Substitutions in an antibody Fv against a Nif11 domain protein

The target is a Nif11 domain-containing protein from Synechococcus elongatus: MSQEQECRFVERVLNARLRQVGQQISAAEVESLLALSEIQRLIQMGYQFCDRLQQFASSQQRPPLDCLGEVALSCGMPADLGIAAYETLTAPRPHSIP

The starting Fv, with its heavy chain (HC) and light chain (LC) each numbered sequentially, is: VH: QVQLQESGPGLVKPSETLSLTCTVSGFSKDNPVMHWVRQAPGKGLEWLGVIIIGFATYYNTPFTSRLTISVDTSKNQFSLKLSSVTAADTAVYYCARLPTPGGSHWGQGTLVTVSS VL: EIVLTQSPDFQSVTPKEKVTITCRASQSVRSRLHWYQQKPDQSPKLLIKHATRLESGIPSRFSGSGSGTDFTLTINSLEAEDAATYYCQQSYGDVWTFGQGTKLEIK

Folding the sequences together gives this model.
């Protein structure tokens, strides 16, 4: 299921960009591309954002959701990328499959 | 369902540039990913590269200096250019969706012969 | 580059027999290994994705197993229509590769 979370994250990020040119990608297509270096780098950026968000929110004693904009700005990251990371990569999952 | 059609000249002279297009039609034609694969006569499949519109293009290592994969989204056309061709580049060239959730989608292939 | 080595290169088989084709990767591709069938004068057709997942519409006599570096395609009770060349393909990292192919013929 962690691969499922990563696929959903990448799907959202790519589709936000692709919409501008009338294109879309499915989660199944993303699954086939997950091992590409740029896709893995995107995923790692998402995890790093989530880690920074948790650390910042804890340090401020605020809910992480309230800190999304501040952390995205401080990372030089588009806010929609940060929102996608938070909503897909931190959500509880029953179990991961390799 | 999606249909893929390769087109281009069947004969290319050595040292020149091989240029092919892949036209996409049908349902789900707006998918941003296209692979190119070739098969020399009597030989196996060779992956050439992939384009992901708006994101990245990846090439097989021997081709990084000679191969360009591109797209014209307004025409739903993907293109392949291979420069400085030799007889070793004679092959059937495919565009394809790999791997795909609904099975593989391959064009019919187009033979390109490199000959004087 | 990840080299995929198939075994055997060629096999002549009797209908209804069990056929096993192996694919060995030069380094781990985890489960990112896929199997294709190519009949003469046709484009390749996906059989198995991610080592073990049977593609929709493919007969259940086909199965895949393995992970890491060693993978197997199995055809239980070979049919005459299974005469074809079979390729493994890996999608690990930025450069994808195919195995050299295994040709199956019917005796």
């Amino acid at each position: 299921m962690s691969q499922e979370q990563e696929c959903r994250f990448v799907e959202r990020v790519l589709n936000a960009r692709l919409r501008q040119v009338g294109q879309q990608i499915s989660a199944a297509e993303v699954e086939s591309l997950l091992a590409l270096s740029e896709i893995q780098r995107l995923i790692q950026m998402g995890y790093q954002f989530c880690d920074r968000l948790q650390q910042f929110a804890s340090s401020q004693q605020r809910p992480p959701l309230d800190c999304l904009g501040e952390v995205a700005l401080s990372c030089g990251m588009p806010a929609d990328l940060g929102i996608a990371a938070y909503e897909t990569l931190t959500a509880p999952r029953p179990h991961s499959i390799p | 369902q999606v249909q893929l059609q390769e087109s281009g000249p069947g004969l290319v002279k050595p040292s020149e540039t091989l240029s092919l297009t892949c036209t996409v039609s049908g349902f789900s034609k707006d998918n941003p990913v296209m692979h190119w694969v070739r098969q020399a006569p009597g030989k196996g499949l060779e992956w050439l590269g992939v384009i992901i519109i708006g994101f990245a293009t990846y090439y097989n290592t021997p081709f990084t200096s000679r191969l360009t994969i591109s797209v014209d989204t307004s025409k739903n056309q993907f293109s392949l250019k291979l420069s400085s061709v030799t007889a070793a580049d004679t092959a059937v060239y495919y565009c394809a969706r790999l791997p795909t959730p609904g099975g593989s989608h391959w064009g019919q292939g187009t033979l390109v012969t490199v000959s004087s | 580059e990840i080299v995929l080595t198939q075994s055997p290169d060629f096999q002549s088989v009797t209908p209804k027999e069990k056929v096993t084709i192996t694919c060995r990767a030069s380094q781990s591709v985890r489960s990112r290994l896929h199997w294709y069938q190519q009949k003469p004068d046709q484009s390749p057709k996906l059989l198995i994705k991610h080592a073990t997942r049977l593609e929709s519409g493919i007969p259940s006599r086909f199965s895949g197993s393995g992970s890491g570096t060693d993978f197997t395609l199995t055809i239980n009770s070979l049919e005459a229509e299974d005469a074809a060349t079979y390729y493994c393909q890996q999608s690990y990292g930025d450069v994808w590769t195919f195995g050299q192919g295994t040709k199956l013929e019917i005796k």

All structures and outcomes here come from computational prediction, not from experiment.

The first mutant carries HC Lys29Arg in CDR-H1, where the lysine has no steady contact with the target. It ranks about the same as the starting design, which remains the parent sequence. Arginine finds no steady partner either, so exchanging one positive side chain for another here appears to matter little.

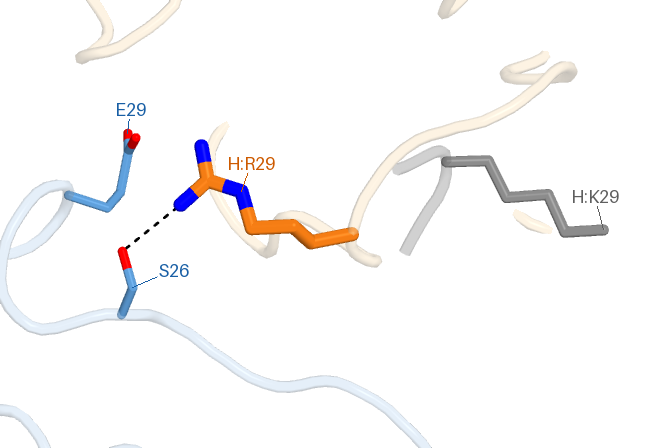
HC Lys29Arg is shown near target Ser26 and Glu29, with the old binder laid onto the new pose, the old side chain gray, the new one orange and target residues blue. Here and below, any dashes link polar atoms that lie close in one sampled model; a bond that most other predictions lack is treated as absent in the text.

HC Pro32Val replaces a CDR-H1 proline that rests against target Leu18, Gln24 and Ile25. The ranking is essentially unchanged, and proline stays. Valine keeps the contacts with Leu18 and Ile25, while elsewhere HC Arg97 gains a salt bridge to target Glu29 and LC Arg53 loses one to target Glu31. Being compact and nonpolar, valine probably fills much the same space as proline.

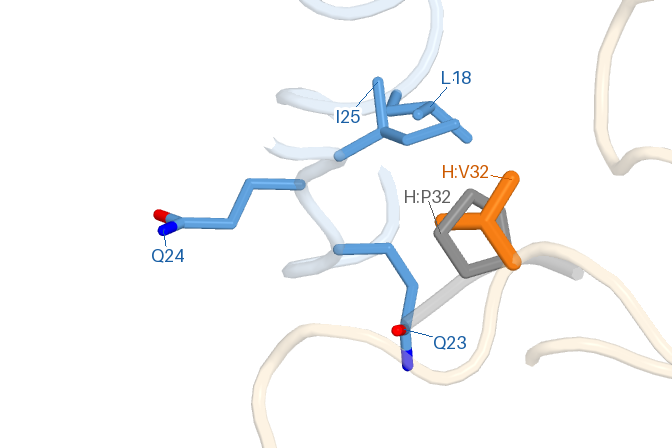
HC Pro32Val is shown with target Leu18, Gln23, Gln24 and Ile25.

LC Asp94Leu alters CDR-L3, where the aspartate lies against target Ser37 and hydrogen bonds to both its backbone and its side chain. The result is a large predicted loss, and the substitution is dropped. The mutant cannot be placed confidently on the target, so its contacts are unknown. A leucine side chain cannot accept hydrogen bonds, which is a likely cause.

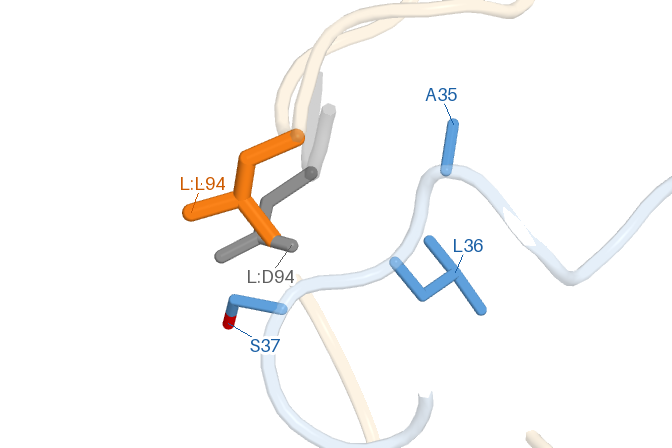
LC Asp94Leu is shown with target Ala35, Leu36 and Ser37.

LC Asp94His puts a polar ring in place of the same partner of target Ser37. This mutant ranks far worse than the parent sequence and yields no reliable pose. Histidine can form hydrogen bonds, so polarity alone seems insufficient. Its ring probably cannot reproduce the two closely spaced acceptor oxygens of a carboxylate.

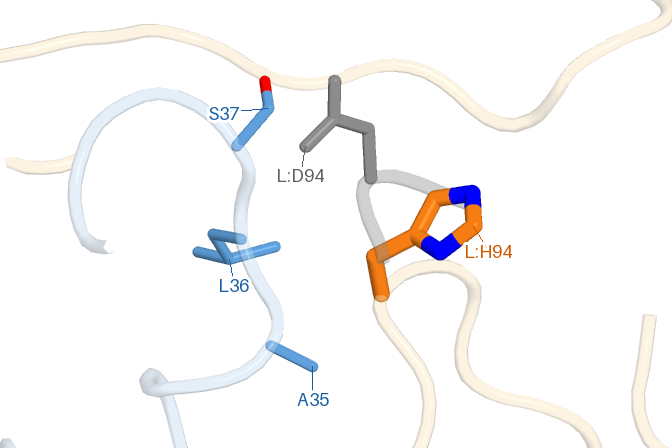
LC Asp94His is shown with target Ala35, Leu36 and Ser37.

LC Asp94Trp exchanges that hydrogen-bonding aspartate for the largest aromatic side chain. Again the predicted loss is large and the pose uncertain, so aspartate is retained. Together, the three replacements suggest that added surface cannot make up for a short, negatively charged acceptor beside target Ser37.

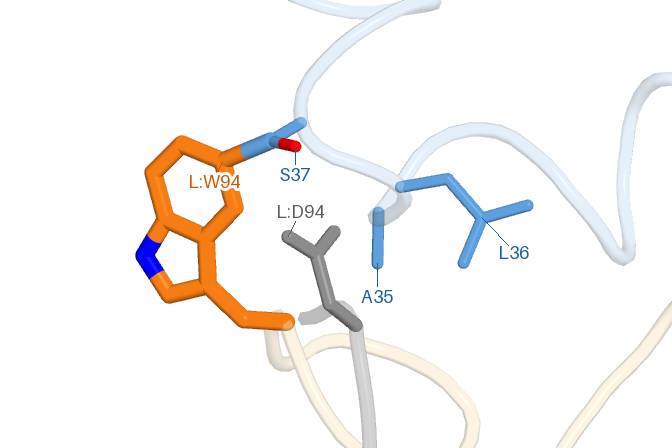
LC Asp94Trp is shown with target Ala35, Leu36 and Ser37.

HC Pro32Gln brings a longer, polar side chain to the site where proline meets target Leu18, Gln24 and Ile25. The mutant ranks worse and is set aside. Glutamine keeps all three contacts and adds hydrogen bonds to target Glu29 and the Gln24 backbone, although HC Ile53 loses contact with target Gln23. The contacts do not readily explain the loss. The new bonds may fail to repay the cost of ordering a flexible amide and removing it from water.

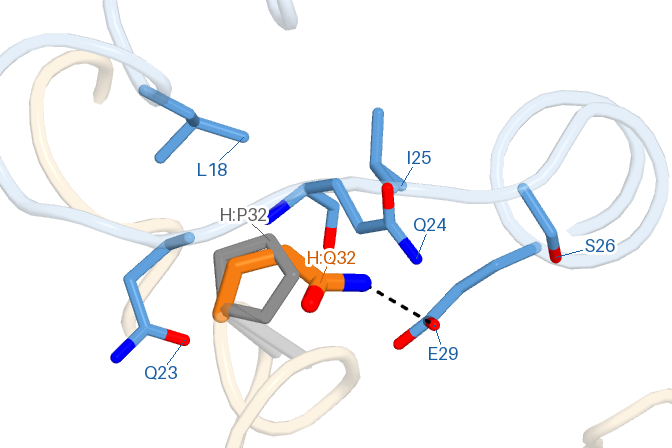
HC Pro32Gln is shown with target Leu18, Gln23, Gln24, Ile25, Ser26 and Glu29.

In CDR-L3, LC Trp96Phe changes an aromatic residue that sits against target Ser32. A predicted loss follows, and the parent sequence keeps tryptophan. Phenylalanine gives up the Ser32 contact and only grazes target Leu36, suggesting that a single ring is too small to span the gap that the indole fills.

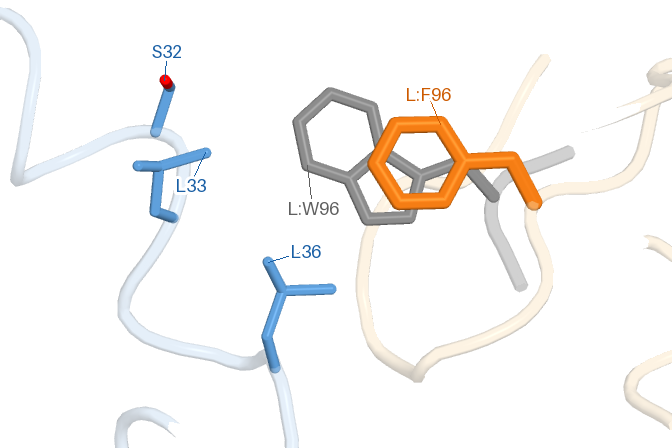
LC Trp96Phe is shown with target Ser32, Leu33 and Leu36.

LC Arg32Gln replaces a CDR-L1 arginine that hydrogen bonds to the backbone of target Glu31 and contacts target Ala35. The mutant ranks level with the parent sequence and is not adopted. Glutamine only brushes target Glu31, Ser32 and Ala35, while HC Lys29 and Asp30 gain contacts with target Gln23 and Gln24. Either the arginine contributes little or these adjustments offset its removal.

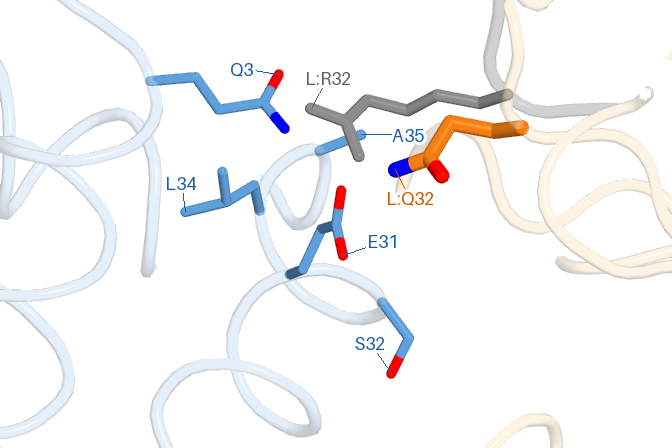
LC Arg32Gln is shown with target Gln3, Glu31, Ser32, Leu34 and Ala35.

LC Ser91Gly removes a small CDR-L3 side chain at a position in faint contact with target Ser32 and Ala35. The predicted effect is neutral, so serine stays. Glycine still skims Ser32, LC Tyr92 now meets Ala35, and LC Arg53 loses its salt bridge to target Glu31. The serine hydroxyl thus appears dispensable.

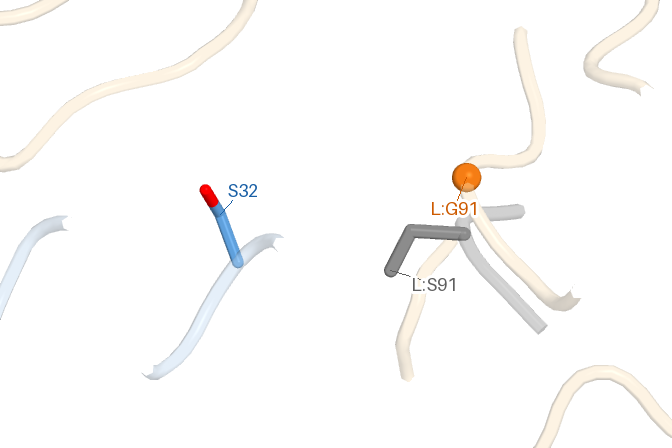
LC Ser91Gly is shown with target Ser32.

HC Pro32Leu places a larger hydrophobic residue where proline contacts target Leu18, Gln24 and Ile25. It ranks far worse and is discarded. There is no dependable pose to inspect, but the contrast with valine suggests a limit on size or shape. Leucine reaches farther than valine, and its branched end may be harder to accommodate than the flexible chain of glutamine.

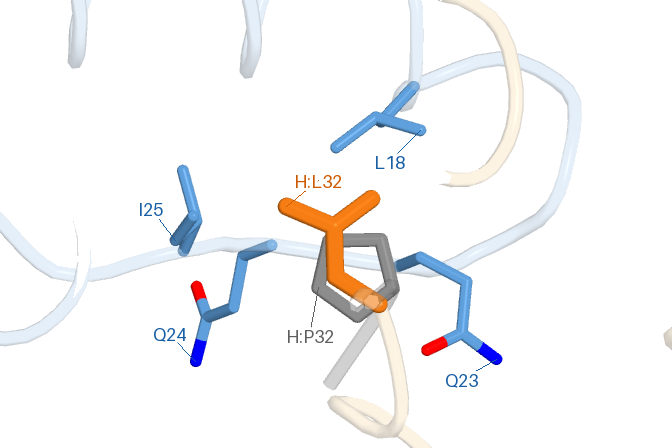
HC Pro32Leu is shown with target Leu18, Gln23, Gln24 and Ile25.

HC Pro32Asp sets a short acidic side chain against the same three target residues. This brings a large predicted loss, with no trustworthy pose, and proline is kept. A carboxylate is probably costly beside the hydrophobic target Leu18 and Ile25, and nearby target Glu29 may repel it. All four substitutions at this position are consistent with a need to be both compact and nonpolar.

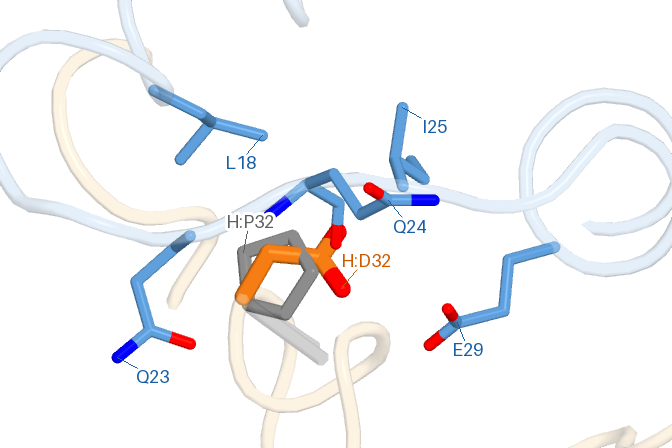
HC Pro32Asp is shown with target Leu18, Gln23, Gln24, Ile25 and Glu29.

HC Ile52Glu changes a CDR-H2 isoleucine that presses against target Leu33. The mutant ranks far worse, leaving the parent sequence as it was. Its placement on the target is uncertain, but a plausible reason is that glutamate removes a hydrophobic contact and puts a charge against a leucine that cannot pair with it.

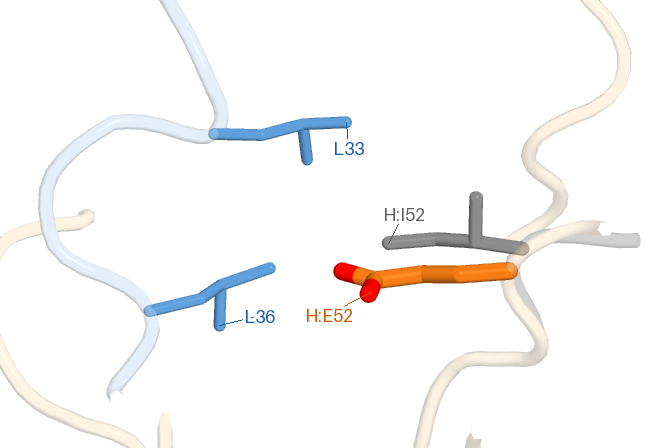
HC Ile52Glu is shown with target Leu33 and Leu36, with the mutant laid onto the pose of the parent sequence.

HC Asn31Met replaces a CDR-H1 asparagine that only lightly touches target Gln23, Gln24 and Glu29. The result is a predicted gain, and this mutant becomes the parent sequence. The backbone of HC Met31 hydrogen bonds to target Gln23, and HC Arg97 forms a salt bridge with target Glu29. Neither involves the methionine side chain, so the benefit may come indirectly from how the loop settles. The salt bridge alone is no guarantee, since it also appears with HC Pro32Val and Pro32Gln, neither of which ranks better.

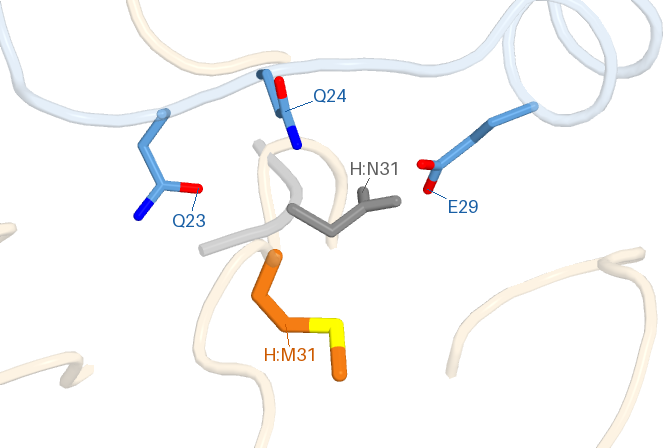
HC Asn31Met is shown with target Gln23, Gln24 and Glu29.

On this background, HC Pro99Phe alters a CDR-H3 proline that lies against target Ser32. The mutant ranks better and becomes the parent sequence, carrying both substitutions. Phenylalanine also rests on Ser32, while HC Pro101 gains a contact with target Ser26 and HC Val33 loses one with target Leu33. The aromatic ring may cover the target helix more fully, or removing proline may let the loop adjust. The contacts do not distinguish these explanations.

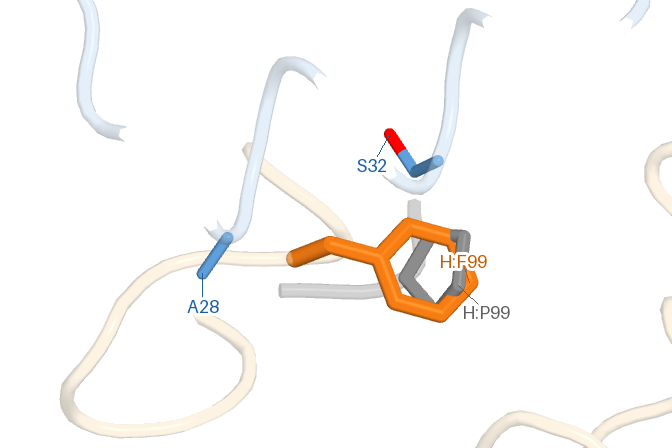
HC Pro99Phe is shown with target Ala28 and Ser32.

HC Lys29Arg is now made in the doubly substituted parent sequence, where the lysine just reaches target Gln23. The ranking holds steady, and lysine is retained. Arginine makes a backbone-to-backbone hydrogen bond with target Gln24, but HC Asp30 loses its hydrogen bond and packing with that residue. One interaction seems simply to be traded for another.

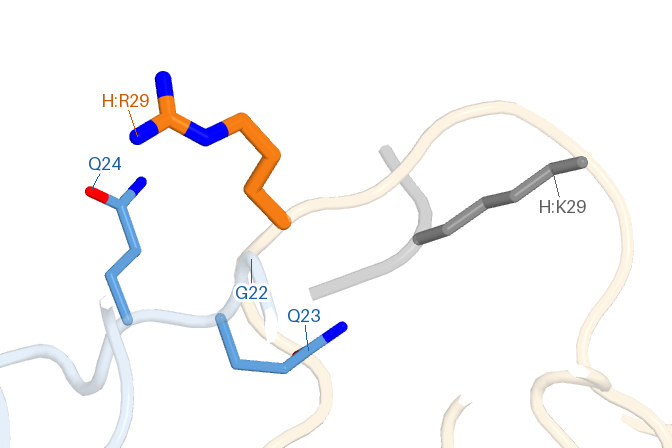
HC Lys29Arg is shown with target Gly22, Gln23 and Gln24, with the old binder laid onto the new pose.

The best design overall combines HC Asn31Met and HC Pro99Phe. It ranks far better than the starting design, and its interface is predicted with confidence.

Its sequence is: VH: QVQLQESGPGLVKPSETLSLTCTVSGFSKDMPVMHWVRQAPGKGLEWLGVIIIGFATYYNTPFTSRLTISVDTSKNQFSLKLSSVTAADTAVYYCARLFTPGGSHWGQGTLVTVSS VL: EIVLTQSPDFQSVTPKEKVTITCRASQSVRSRLHWYQQKPDQSPKLLIKHATRLESGIPSRFSGSGSGTDFTLTINSLEAEDAATYYCQQSYGDVWTFGQGTKLEIK

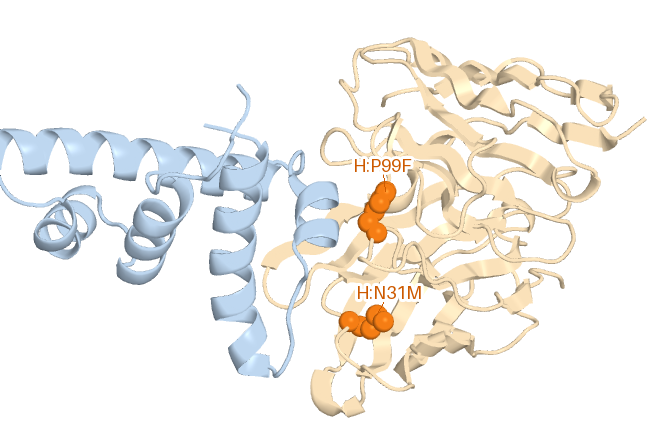
The whole final complex is shown with the target pale blue, the binder pale orange and the side chains that differ from the start as orange spheres.

Against this target, the predictions favor a binder that keeps a few closely matched side chains. LC position 94 does best with aspartate, hydrogen bonded to target Ser37. HC position 32 calls for a compact nonpolar residue, proline or valine, against target Leu18 and Ile25. HC position 52 favors hydrophobic isoleucine against target Leu33, and LC position 96 favors the full tryptophan ring over target Ser32 and Leu33. Methionine at HC 31, beside target Gln23, and phenylalanine at HC 99, on target Ser32, each add a predicted gain.

In the modelled complex, HC Phe55 also covers a patch that includes target Leu14, Ile39 and Leu42, and HC Tyr58 meets target Leu36 and Glu38. HC Arg97 and LC Arg53 pair with target Glu29 and Glu31, respectively. These four binder positions are not varied, so their importance is untested. HC 29, LC 32 and LC 91 tolerate the substitutions tried without benefiting from them. What the predictions disfavor is a longer or charged side chain at HC 32, an acid at HC 52, a smaller ring at LC 96, and a hydrophobic or aromatic replacement for LC Asp94.